The target is the RCK C-terminal domain of BT_0500, an uncharacterized transporter from Bacteroides thetaiotaomicron.

Target sequence: REEGELPLDKTQEIESLLLTKKDMINKQLGDLNLQKNFGCTVTRVRRSGIDLSPSPDLALKFGDKLMVVGEKEGIKGVARLLGN

Starting nanobody, numbered sequentially along the chain: DVQLVESGGGLVQPGGSLRLSCAASGRTLSINAMGWFRQAPGKEREFIGAIVLDFGFRYYALSEYGRFTISRDNSKNTLYLQMNSLRPEDTAVYYCAARDGNGVSRTEYYDYWGQGTLVTVSS

Predicted complex (target, then binder):
């Protein structure tokens, strides 16, 4: 199922990342400060097939899928942080 | 491994439309994105757009937004590129690519590539 589309400039990428890092469980999305630390934004979170709002107070759980937008090197950093 | 095979290329007149297909086979369960690129003679390979498979979310290079549409047939592991309002400068070899979700520190953003299909836009 197609769930949307976006025009991006050519310096940005989008990746679906799976949370598998135990240290991240129960941390709030906002506390990771992904924009400051990596230049990245989480635009969607999917948990057990259900889309959750990517609000700053969302507590992360093992197996969450995060759709992340940013430059290639920033996304690689977020991927390592999440256990990818 | 994953094999990607493009088809649907050919000769088309300016202003025309063409739909490209990319069939994926092999170990496709680990693939988390698929995309389209093109390379005109003497130019660098250029990103067109991609789909994030888990979310069904499509994104495009700004220069291609509005003319090209990506879609997917889940039942057949096939990615499509619909190209409208074609111009001579769209003449290129078009490539399908896929990203393996298991890669963490990869030097290439796309892991698998097709052999390409030629699109010629000419009167």
């Amino acid at each position: 199922r197609e769930e949307g589309e976006l025009p991006l400039d050519k310096t940005q990428e989008i990746e679906s990342l799976l949370l598998t890092k135990k240290d991240m469980i129960n941390k709030q999305l906002g506390d990771l400060n992904l924009q400051k630390n990596f230049g990245c934004t989480v635009t969607r979170v999917r948990r057990s097939g259900i889309d959750l709002s990517p609000s700053p107070d969302l507590a992360l759980k093992f197996g969450d899928k995060l759709m992340v937008v940013g430059e290639k090197e920033g996304i690689k950093g977020v991927a390592r942080l999440l256990g990818n | 491994d994953v094999q990607l095979v493009e088809s649907g290329g050919g000769l088309v007149q300016p202003g025309g439309s063409l739909r490209l297909s990319c069939a994926a086979s092999g170990r496709t369960l680990s693939i988390n994105a698929m995309g389209w690129f093109r390379q005109a003679p003497g130019k660098e390979r250029e990103f067109i757009g991609a789909i994030v498979l888990d979310f069904g979310f499509r994104y495009y290079a700004l220069s291609e937004y509005g003319r090209f549409t990506i879609s997917r047939d889940n039942s057949k592991n096939t990615l499509y590129l619909q190209m409208n309002s074609l111009r001579p400068e769209d003449t290129a070899v078009y490539y399908c690519a896929a990203r393996d979700g298991n890669g963490v520190s990869r030097t290439e953003y796309y892991d698998y590539w097709g052999q390409g299909t030629l699109v010629t836009v000419s009167s």

Every structure and outcome here is computed, and no binding was measured.

How does a binder with G to S at position 103 and R to Y at position 106, both in CDR3, fare against the start? It is predicted to fare better and becomes the incumbent. The start has no reliable placement, whereas Y106 now hydrogen-bonds to target E15 and lies against E15, I75 and K76. S103 makes no lasting contact, but neither mutation is tested alone.

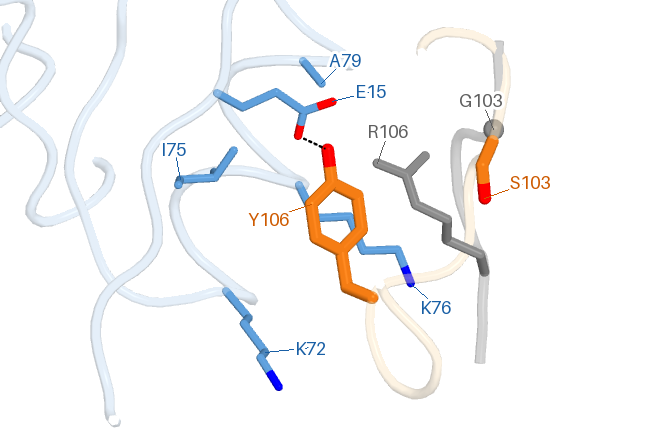
R to Y at position 106 and G to S at position 103 (old gray, overlaid on the new pose; new orange), with target E15, I75 and K76 (blue). These views use one predicted model apiece and draw its polar contacts as dashes; the discussion ignores those that don't recur across predictions.

How do N to R at position 32 and Y to E at position 106 alter the interaction? The modelled interaction is about as good, so the incumbent stays. In CDR1, R32 turns a glancing contact into a salt bridge with target E15 and hydrogen bonds to S16 and N84. Binder E106 loses the tyrosine's packing, so gain and loss may cancel.

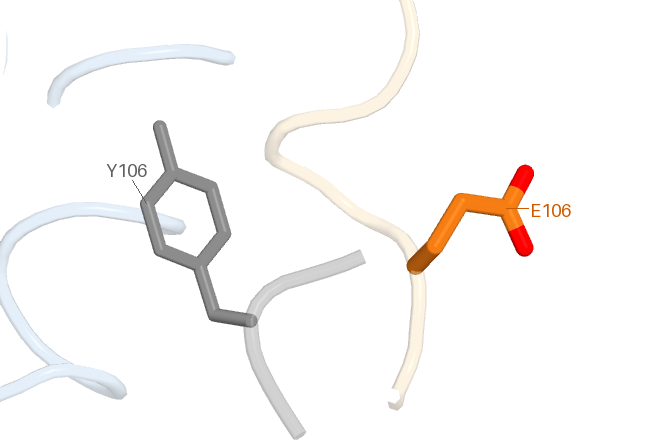
Y to E at position 106, with the old binder overlaid on the new pose.

Would F to W at position 55 and S to Y at position 105 change binding? Yes, it is predicted to strengthen, and both are kept. The pose shifts: W55 in CDR2 retains most of the phenylalanine's neighbours and adds a backbone hydrogen bond to target R44. Y105 rests against target L8, D9 and K10, where serine had no stable partner.

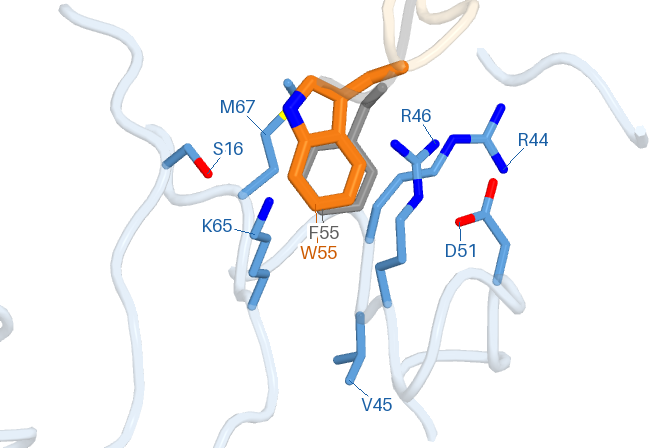
F to W at position 55, with target R44, R46, K65 and M67.

How does V to I at position 52 with Y to F at position 105 compare with the incumbent? It fares far worse in the prediction, with no dependable pose. Binder V52 touched target M67, and Y105 lay along the L8 to K10 stretch. Extra bulk or the missing hydroxyl could be responsible.

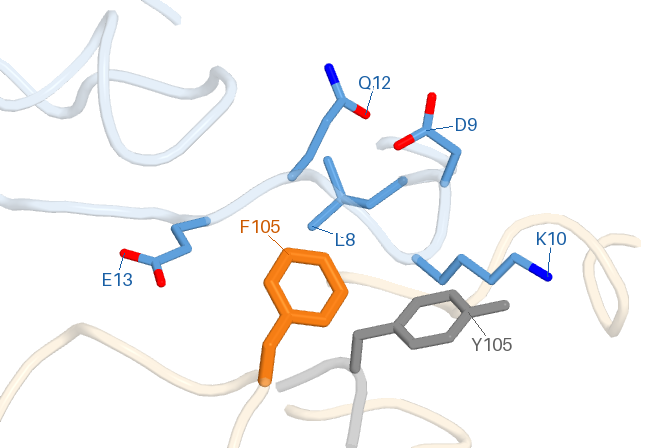
Y to F at position 105, with target L8, D9 and K10.

What does D to Y at position 54 do to the interaction? It diminishes the computed interaction. This CDR2 tyrosine keeps the backbone hydrogen bond to target R46 and leans on R46 and K65, but forfeits the salt bridge to R46. That basic patch seems to prefer a negative charge.

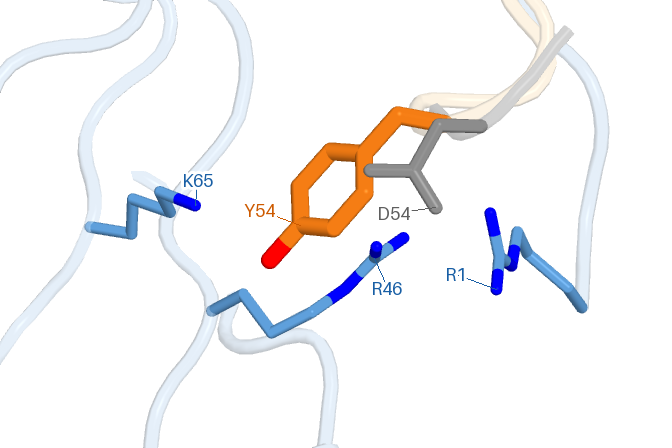
D to Y at position 54, with target R1, R46 and K65.

Would Y to N at position 59 and S to K at position 103 make a difference? Yes, expected binding is far weaker, with no settled pose. Binder Y59 covered hydrophobic target L6, L8, I14 and V69, while S103 hydrogen-bonded to E13 and I14. Asparagine probably covers that patch poorly, and lysine may be too long to replace serine.

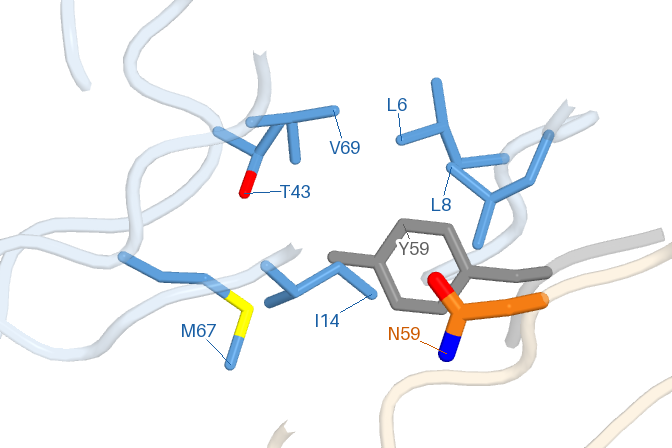
Y to N at position 59, with target L6, L8, I14 and V69.

How does N to T at position 102 fare? It is predicted to fare worse. This CDR3 threonine still touches target I14 and adds a hydrogen bond to its backbone. Contacts elsewhere are both gained and lost, leaving no clear explanation.

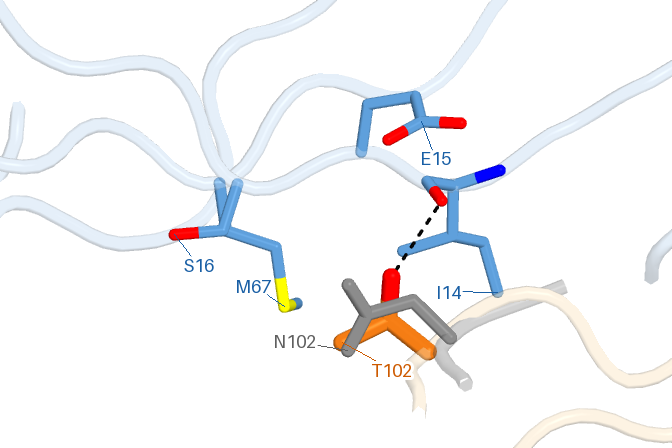
N to T at position 102, with target I14, E15 and S16.

How do Y to S at position 105 and Y to R at position 106 affect the interaction? It is greatly diminished in the model, and the pose becomes uncertain. The tyrosines together covered target L8 to K10, with Y106 hydrogen-bonding to the K10 backbone. Removing both plausibly unmoors CDR3.

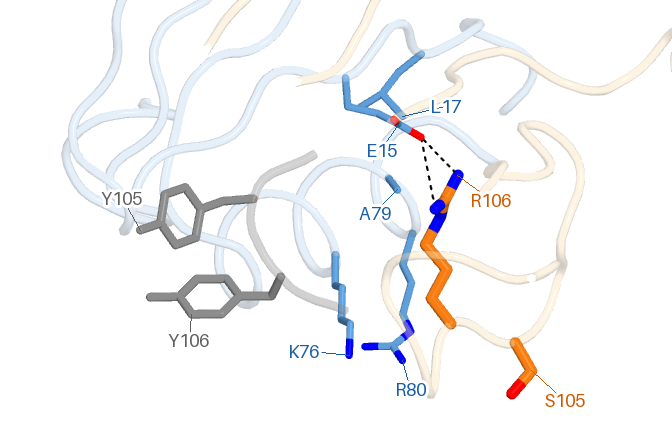
Y to S at position 105 and Y to R at position 106, old binder overlaid on the new pose, with target E15, K76 and R80.

Would F to Q at position 57 and Y to E at position 105 alter binding? Yes, it is predicted to be far weaker, with no reliable placement. Binder F57 lay against target G4 to L6, T43 and R44. Both mutations remove aromatic packing, and the glutamate might also be repelled by target D9.

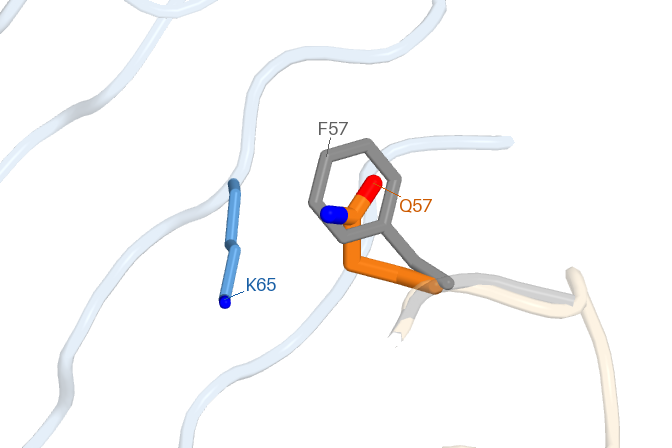
F to Q at position 57, old binder overlaid on the new pose, with target K65.

How does G to N at position 56 with N to I at position 102 compare? It is predicted to fare slightly better and becomes the incumbent. Where glycine only grazed the target, N56 hydrogen-bonds with E2, G4 and R44. I102 extends its position's reach from target I14 to E15 and S16. Either could supply the small gain.

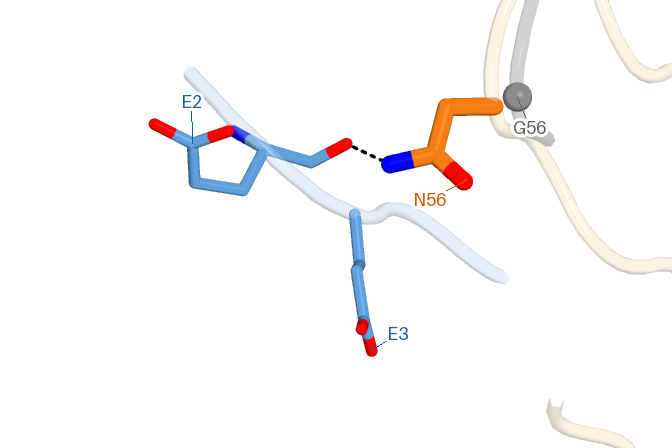
G to N at position 56, with target E2 and E3.

What do F to Q at position 57 and Y to R at position 106 do to the interaction? They diminish it in the model. Q57 hydrogen-bonds to target E3, G4 and R44 but loses much of the ring's packing, while R106 lets go of target K10. The new polar contacts apparently cannot compensate.

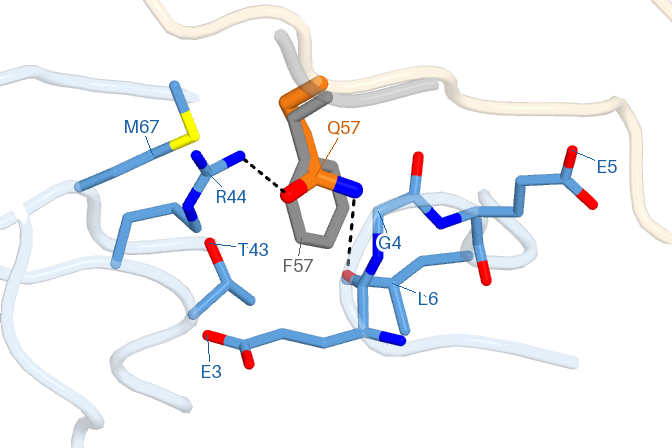
F to Q at position 57, with target E3, G4, R44 and M67.

Would N to Y at position 56 and Y to Q at position 105 change binding? Yes, it is expected to weaken. Y56 preserves the backbone bonds to target G4 and R44. Q105 keeps target L8 and bonds to Q12 but leaves D9 and K10, making it the likelier cause, though this round cannot separate them.

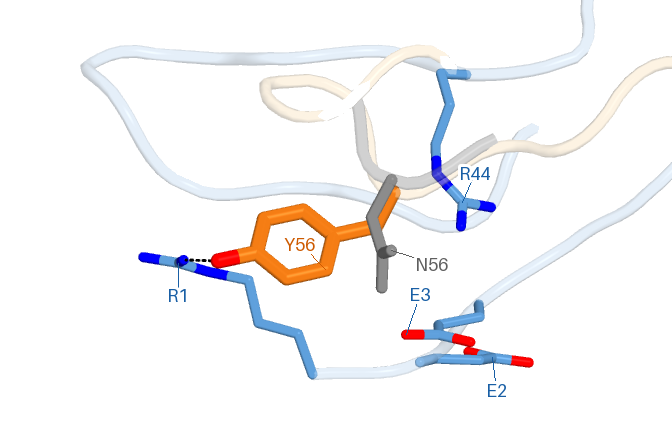
N to Y at position 56, with target R1, E3 and R44.

How does Y to W at position 59 fare? It is predicted to fare better and is carried forward. The larger CDR2 ring keeps target L6, L8, I14 and V69 and also reaches T43 and M67, probably filling this largely hydrophobic surface more completely.

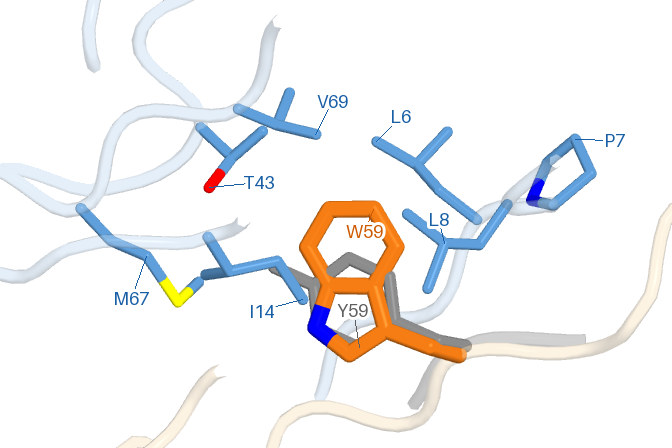
Y to W at position 59, with target L6, L8, I14, T43, M67 and V69.

How do F to R at position 57 and R to Y at position 58 alter the interaction? The computed interaction is greatly diminished, with no trustworthy pose. Binder R58 formed salt bridges with target E3 and E5, which tyrosine cannot do. Arginine at 57 would also replace a well-packed ring with a positive charge near target R44.

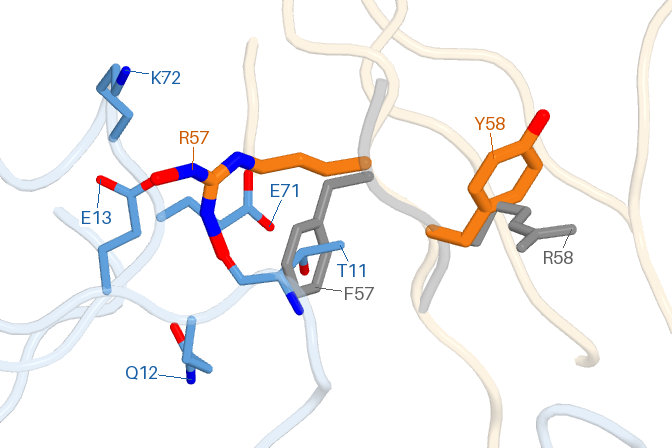
F to R at position 57 and R to Y at position 58, old binder overlaid on the new pose, with target Q12, E13 and E71.

Would I to Y at position 102 and Y to R at position 105 affect binding? Yes, it is predicted to be far weaker. Y102 gives up packing against target I14 and E15, and binder R58 loses its salt bridge to E3. R105 hydrogen-bonds along the target backbone at L8 to K10 and Q12, apparently without making up the loss.

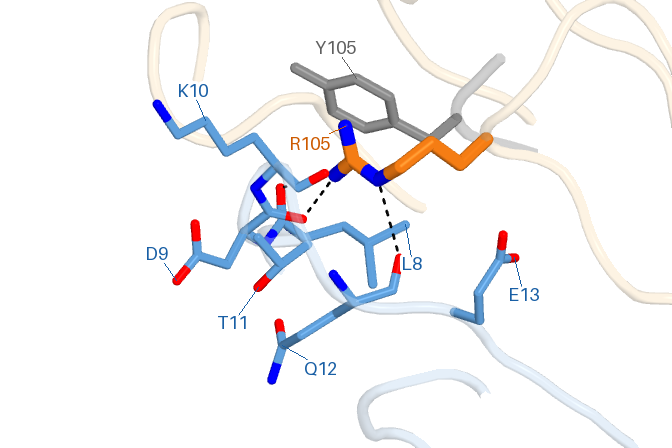
Y to R at position 105, with target L8, D9, K10 and Q12.

How does Y to N at position 105 fare alone? It fares far worse in the model. Asparagine holds none of the ring's contacts with target L8, D9 and K10, the pose shifts, and binder D54 loses its salt bridge to R46. This suggests that Y105 helps position the whole binder.

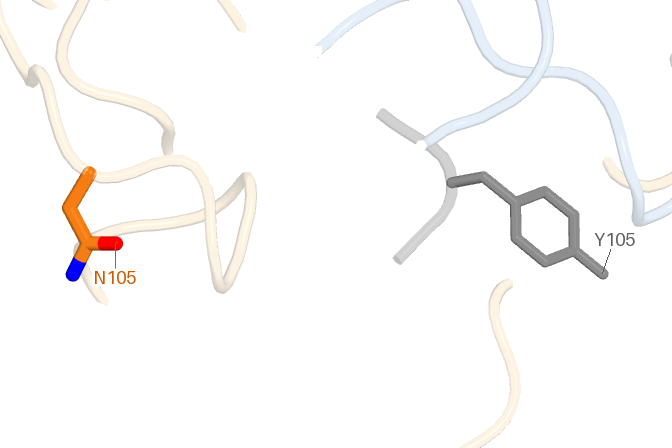
Y to N at position 105, with the old binder overlaid on the new pose.

The best design, predicted to be far better than the start, is the incumbent from the round that introduces W59. It also carries W55, N56, I102, S103, Y105 and Y106.

Its sequence: DVQLVESGGGLVQPGGSLRLSCAASGRTLSINAMGWFRQAPGKEREFIGAIVLDWNFRWYALSEYGRFTISRDNSKNTLYLQMNSLRPEDTAVYYCAARDGISVYYTEYYDYWGQGTLVTVSS

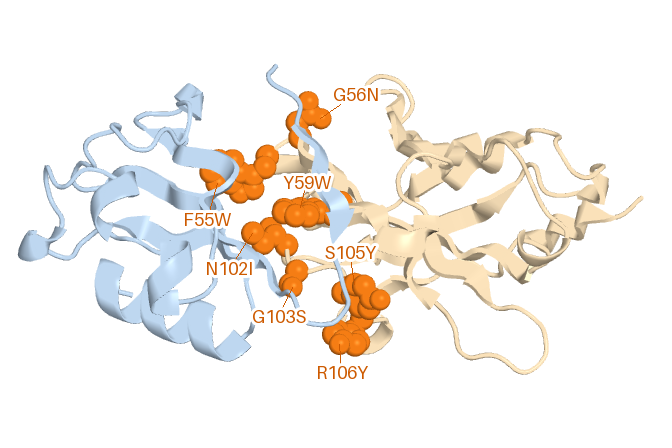
The final complex, with the target pale blue, the binder pale orange and side chains differing from the start as orange spheres.

The predictions favor a binder whose residues 56, 58, 60 and 62 pair backbone to backbone with the target strand from G4 to L8. Single mutations support three side chains: tryptophan at 59 for the hydrophobic surface around target L6, I14 and V69, tyrosine at 105 against target L8 to K10, and aspartate at 54 beside target R46 and K65.

Paired mutations suggest, less firmly, aromatic rings at binder positions 55, 57 and 106, arginine at 58 facing target E3 and E5, small polar residues at 56 and 103, and isoleucine at 102. The predictions disfavor removing the complementary charges or trading the interface rings for polar or charged side chains, even when these add hydrogen bonds.